Engineer: How does a binder grip a site where exposed hydrophobic groups sit beside charges of both signs? The target is a BRCT domain-containing protein from Streptosporangiaceae.

Target sequence: MRRFELQPGDQVVFTGEMDDDREVWEGRARQAGYLPHPNVTKKVRLVVAADPDSLSGKARKARAYGIPIVTPHAFVGMLG

Starting nanobody: EVQLVESGGGLVQAGGSLRLSCVASGIISEDSVLAWYRQPPGNERDWVATIVLGNTFYADSVKGRFTVSRDNAKNTLYLQMNSLEPEDTATYYCWDRDADIWGQGTLVTVSS

Structure prediction before any mutation:
Amino acid sequence: MRRFELQPGDQVVFTGEMDDDREVWEGRARQAGYLPHPNVTKKVRLVVAADPDSLSGKARKARAYGIPIVTPHAFVGMLG
Amino acid sequence: EVQLVESGGGLVQAGGSLRLSCVASGIISEDSVLAWYRQPPGNERDWVATIVLGNTFYADSVKGRFTVSRDNAKNTLYLQMNSLEPEDTATYYCWDRDADIWGQGTLVTVSS
Repeated sequence: MRRFELQPGDQVVFTGEMDDDREVWEGRARQAGYLPHPNVTKKVRLVVAADPDSLSGKARKARAYGIPIVTPHAFVGMLG
Repeated sequence: EVQLVESGGGLVQAGGSLRLSCVASGIISEDSVLAWYRQPPGNERDWVATIVLGNTFYADSVKGRFTVSRDNAKNTLYLQMNSLEPEDTATYYCWDRDADIWGQGTLVTVSS
């Protein structure tokens, strides 16, 4: 099948210290057809973190669940 | 284990309306991503609409004309289609993204 690809309605979590307001980042996700979510659950499809190697609770959950972690820059590139 | 069954398709004149139903045979989680896709004759399956946790998303071609909704008590997903055009002619499928389960489809034919 295909490598990783987000689908309409997929849940995305933003975590860690970001340059801009989290509301701005979540707005970008909504405009692209994705659903920002505050917590990392097994249903979450992507985590966006300023530091993908972070030891934060959300980053650890993402790695434990096998959820991809990308930088904000990489996330913008996925929006096309 | 879970099965999805679409119904409500048929022949309708341009400008008309139809409501499609997709009934699930088992419990579908409230946080499941449920979607409608359609496959026009001789074409690939195209995304139409999605509902998840009360949030709805629509393809540009159907915005303002189609409404997706869900009745959790009946385990049913709906697609209200208004102002139908001949280009909406397709087999419509419901999809549970998390289970990767599709229904059998229901044919909608819009005549000019």

Analyst: All structures and binding effects here come from computation, not measurement. Numbering runs sequentially along each chain, without an antibody scheme.

The binder's Val52, Leu53, Asn55 and Phe57 in CDR2 gather around target Leu35, while its Trp47 and Thr50 cover target Pro8. Asp31 in CDR1 forms a salt bridge with target Lys43. In CDR3, Asp98 pairs with target Lys43 and Arg45, and Arg97 with target Asp10. This is our working design, and all substitutions are in the binder.

Engineer: Would switching to S32D+N55T+A99L improve our hit?

Analyst: No, a predicted setback. Ser32 grazes target Lys43, Asn55 rests on target Leu35, and Ala99 has no steady partner. The variant cannot be placed reliably, so its contacts offer no explanation.

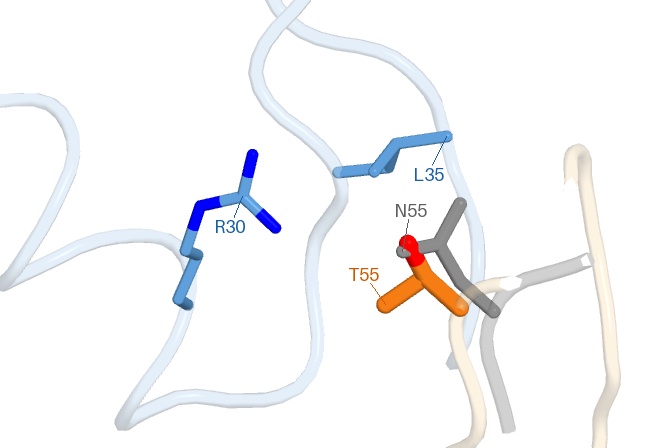
N55T near target Arg30 and Leu35, with the old side chain gray, the new one orange and target residues blue. The close-ups each come from a single predicted structure, whose polar contacts are dashed; a bond that most other predictions lack is treated as absent in the text.

Engineer: Is S29D+F57L+D98N worth synthesizing for tighter binding?

Analyst: No, it is predicted to bind worse. Ser29 is peripheral, but Phe57 spans target Gly9, Gly33, Tyr34 and Leu35. With no dependable new pose, I can only infer that losing this ring or Asp98's charge hurts.

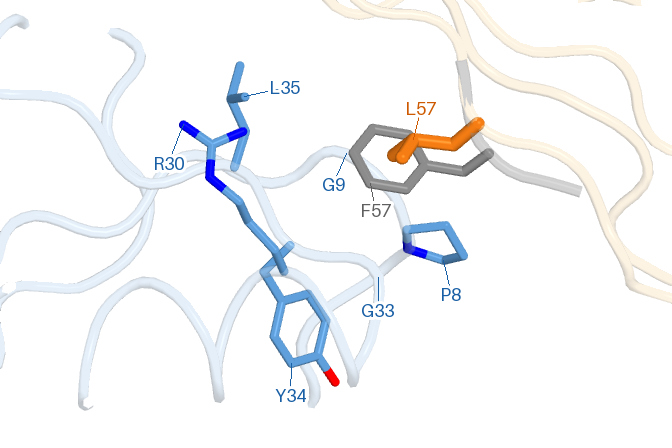
F57L beside target Gly9, Gly33, Tyr34 and Leu35.

Engineer: Does D31S+S32D give the target a stronger partner?

Analyst: No, a weaker one in the predictions. The acid moves one place along CDR1, giving up Asp31's bridge to target Lys43. The model is too uncertain to show whether Asp32 takes over.

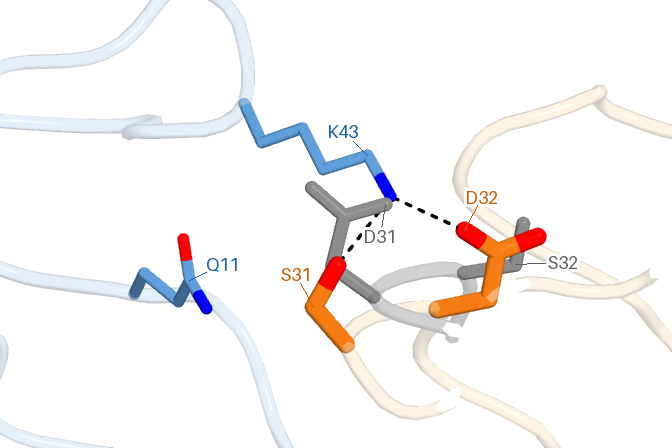
D31S+S32D near target Gln11 and Lys43.

Engineer: Would N55W+R97S+D98Q improve on the working design?

Analyst: No, a computed setback. Both CDR3 residues that form salt bridges become neutral, and a bulky indole replaces the amide on target Leu35. Either could matter, but the new arrangement is unresolved.

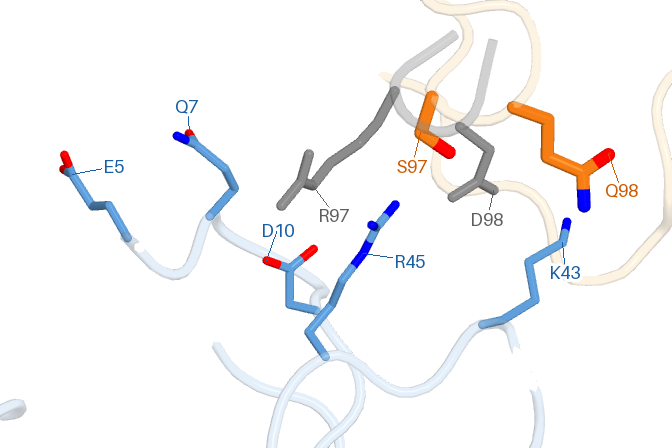
R97S+D98Q overlaid on the earlier pose, with target Asp10, Lys43 and Arg45.

Engineer: Is V33A+L53M+D98Y worth making?

Analyst: No, expect weaker binding. Val33 only brushes target Pro8 and Gly9, and methionine keeps position 53 hydrophobic. Tyrosine cannot reproduce Asp98's salt bridges, a plausible cost, though no trustworthy pose emerges.

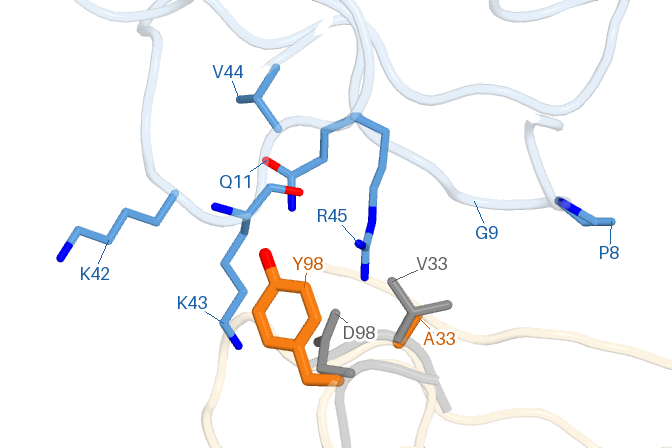
V33A+D98Y overlaid on the earlier pose, with target Pro8, Gly9, Lys43 and Arg45.

Engineer: Does S29Y+S32T+R97K make a stronger partner?

Analyst: No, a weaker one as modelled. Both serines only skim target Lys43. Lysine keeps Arg97's charge but lacks its forked guanidinium, which may suit target Asp10 better. Uncertain placement leaves that a guess.

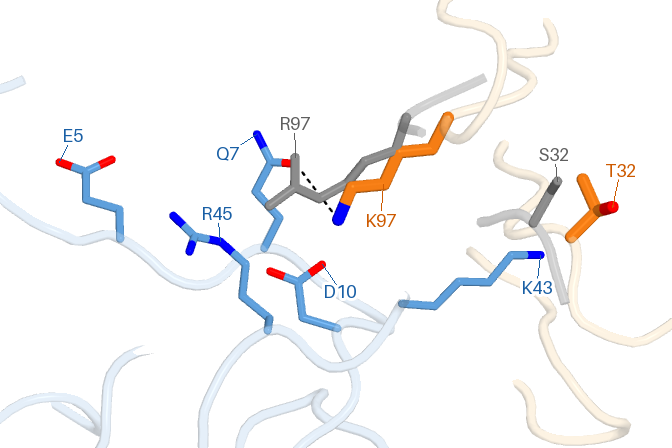
S32T+R97K near target Gln7, Asp10 and Lys43.

Engineer: Would adopting D31Y+L53V+D98S improve our hit?

Analyst: No, a predicted setback. Both acids paired with target Lys43 disappear, and a side chain touching target Leu35 shortens. Lost charge pairing is a reasonable suspect, without a reliable structure to confirm it.

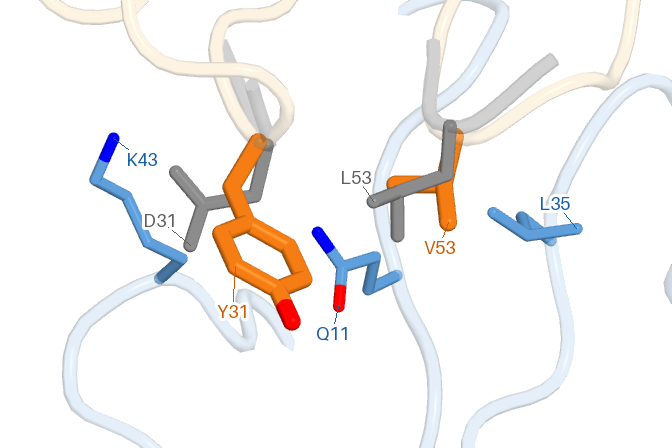
D31Y+L53V overlaid on the earlier pose, with target Leu35 and Lys43.

Engineer: Does S32E+F57L merit synthesis?

Analyst: No, its computed binding is worse. Glutamate might reach target Lys43, but the pose is unsettled. This trial again replaces Phe57, whose flat ring may fit against the target's glycines better than branched leucine.

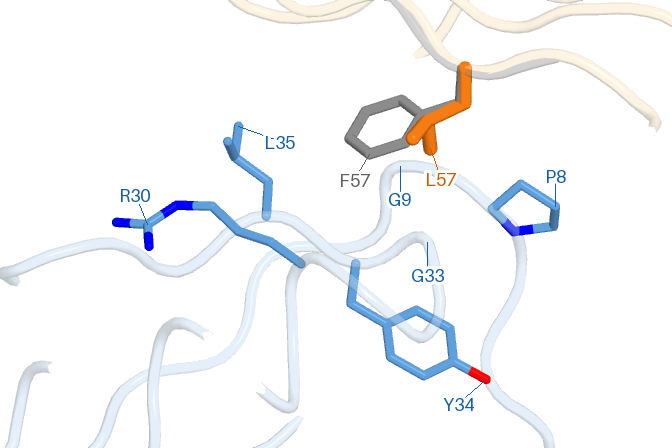
F57L overlaid on the earlier pose, with target Gly9, Gly33, Tyr34 and Leu35.

Engineer: Is D31Y+L53Y a stronger partner?

Analyst: No, it is predicted to be weaker. Tyrosines replace an acid on target Lys43 and a leucine on target Leu35. Lost charge or added bulk could be responsible; where the rings settle is unclear.

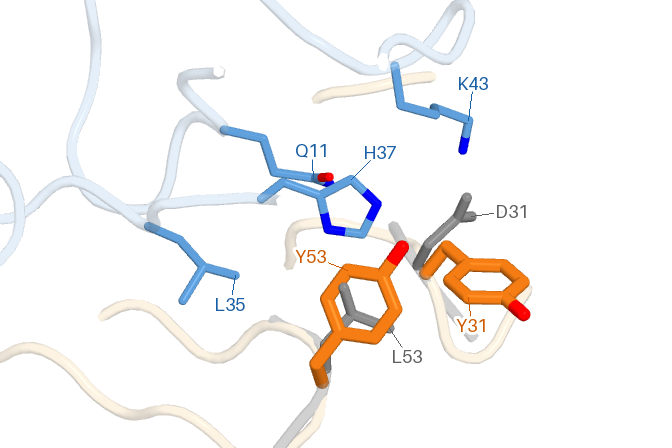
D31Y+L53Y overlaid on the earlier pose, with target Leu35, His37 and Lys43.

Engineer: Would swapping to S32N+V52A+F57W help?

Analyst: No, a modelled setback. Position 32 stays neutral, alanine trims the valine touching target Gly9 and Leu35, and tryptophan enlarges the ring at 57. The hydrophobic fit may suffer, though no clear pose shows how.

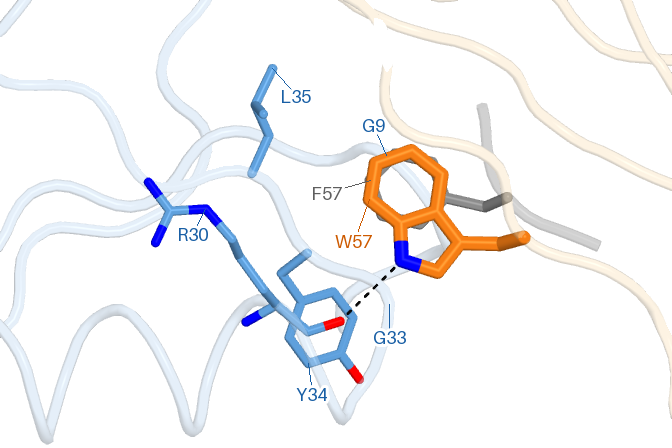
F57W beside target Gly9, Gly33, Tyr34 and Leu35.

Engineer: Is D31G+L53I+N55S worth synthesizing?

Analyst: No, it is expected to bind worse. It removes a bridge to target Lys43 and reshapes two contacts with target Leu35. The resulting geometry is uncertain, and these effects cannot be separated.

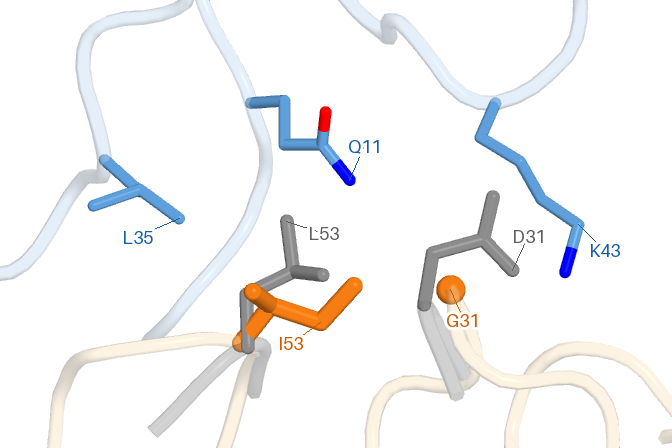
D31G+L53I overlaid on the earlier pose, with target Leu35 and Lys43.

Engineer: Does D31S+V52Y+L53D offer a stronger partner?

Analyst: No, a weaker one by prediction. Besides removing Asp31's bridge, it puts bulk and charge where aliphatic groups meet target Leu35. Burying an acid is generally costly, but no firm pose supports that explanation here.

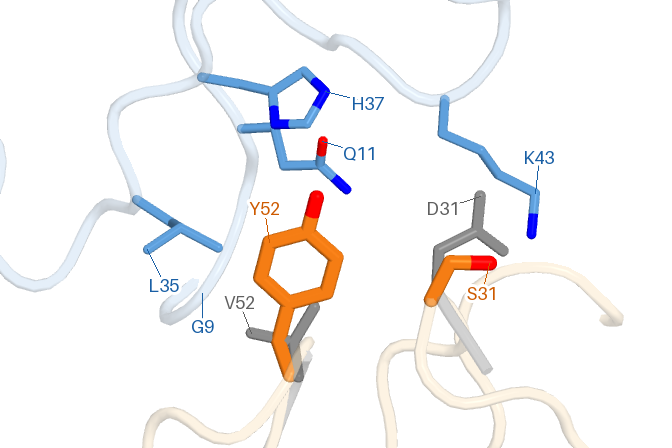
D31S+V52Y overlaid on the earlier pose, with target Gly9, Leu35 and Lys43.

Engineer: Would S29T+F57I+R97N improve the working design?

Analyst: No, a computed setback. The variant finds no convincing placement. Losing Phe57's broad packing and Arg97's bridge to target Asp10 probably matters more than altering peripheral Ser29.

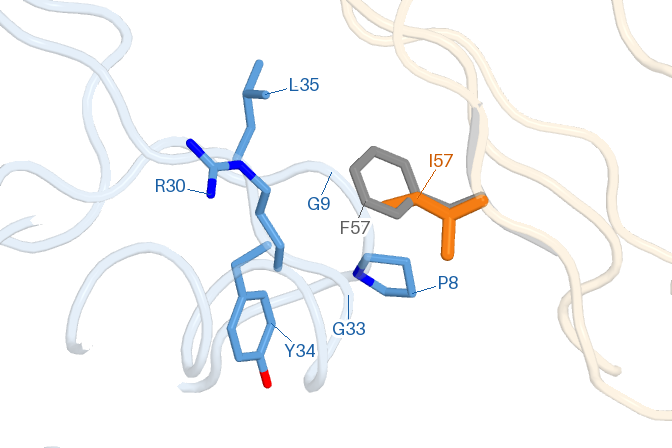
F57I overlaid on the earlier pose, with target Gly9, Gly33, Tyr34 and Leu35.

Engineer: Is S32D+V33T worth making for tighter binding?

Analyst: Yes, the predicted gain is large, and it becomes the working design. Where Ser32 only grazes target Lys43, Asp32 forms a salt bridge. Binder Asp98 gives up its own bridge to that lysine but keeps the one to target Arg45. Thr33, like valine, just brushes target Pro8 and Gly9.

Dividing the two positive charges between CDR1 and CDR3 may be the benefit. However, S32D also appears in two losing trials, so it cannot take sole credit; threonine may contribute in ways the contacts miss.

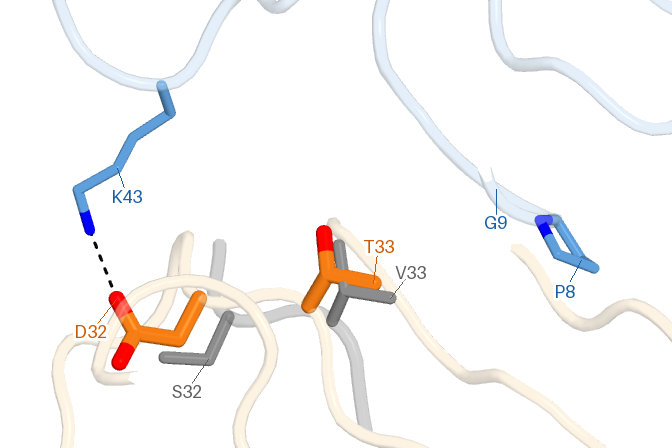
S32D+V33T near target Pro8, Gly9 and Lys43.

Engineer: Does adding L53R+D98S give a stronger partner?

Analyst: No, a far weaker one in the predictions, so neither is kept. Arginine puts charge at a hydrophobic contact with target Leu35, and serine removes the acid paired with target Arg45. Both could hurt, though the complex cannot be modelled confidently.

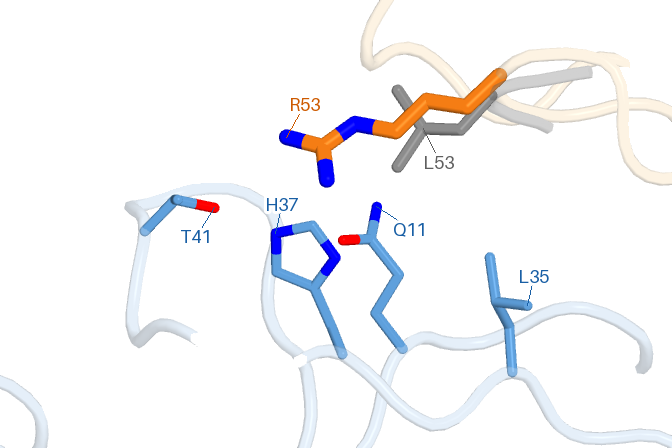
L53R overlaid on the earlier pose, with target Gln11, Leu35 and His37.

Engineer: Would adding D31S+A99L+D100N improve our hit?

Analyst: Yes, a predicted improvement, and all three carry forward. Ser31 loses the bridge to target Lys43 and hardly reaches it. Meanwhile, binder Asp32 settles against that lysine and hydrogen-bonds to target Gln11, and binder Glu30 gains a backbone hydrogen bond with the lysine. Binder Arg97 loses its packing against target Asp10 but keeps the salt bridge.

Positions 99 and 100 make no steady contact before or after. CDR1 may be seating better, but no substitution is isolated.

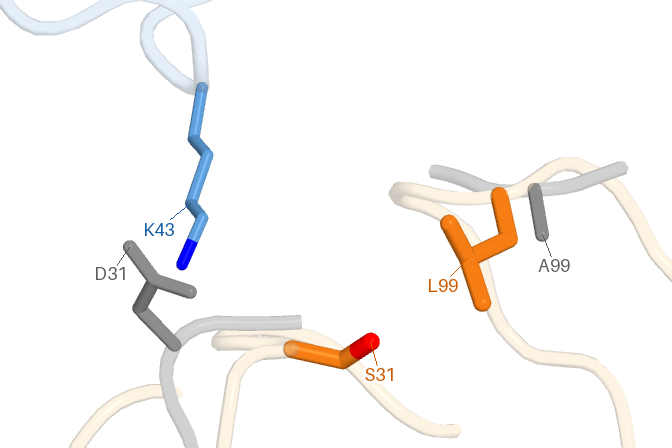
D31S+A99L with target Lys43.

Engineer: Which design is best overall?

Analyst: The one carrying D31S+S32D+V33T+A99L+D100N. It is predicted to bind far better than the start, with moderate confidence in its interface.

Final sequence: EVQLVESGGGLVQAGGSLRLSCVASGIISESDTLAWYRQPPGNERDWVATIVLGNTFYADSVKGRFTVSRDNAKNTLYLQMNSLEPEDTATYYCWDRDLNIWGQGTLVTVSS

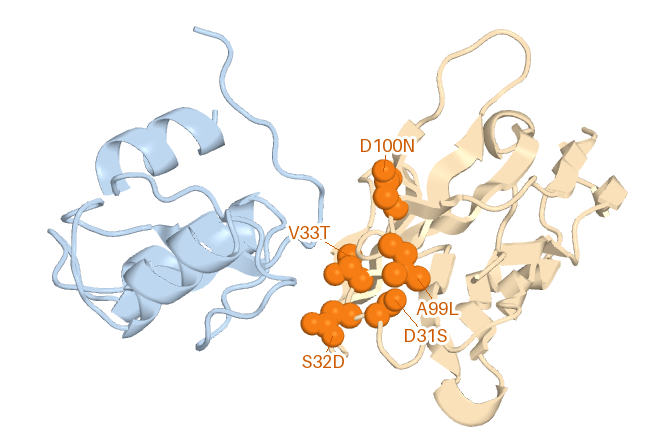
The final complex, with the target pale blue, the binder pale orange and side chains that differ from the start as orange spheres.

Engineer: What does this target want from a binder?

Analyst: The predictions favor hydrophobic packing flanked by paired charges. Binder Val52, Leu53 and Asn55 surround target Leu35, with Phe57's ring extending over the neighboring glycines. Binder Trp47 covers target Pro8, while binder Tyr37 and Trp95 meet target Gln7.

For the charges, they favor Asp32, alongside Thr33, facing target Lys43, Asp98 facing target Arg45, and Arg97 facing target Asp10. The acid at binder position 31 is dispensable in the final context, although D31S+S32D alone loses.

Every trial combines substitutions, so the cautions are inferences: avoid replacing Phe57 or Arg97, neutralizing Asp98, or putting charge or bulky rings at binder positions 52 and 53.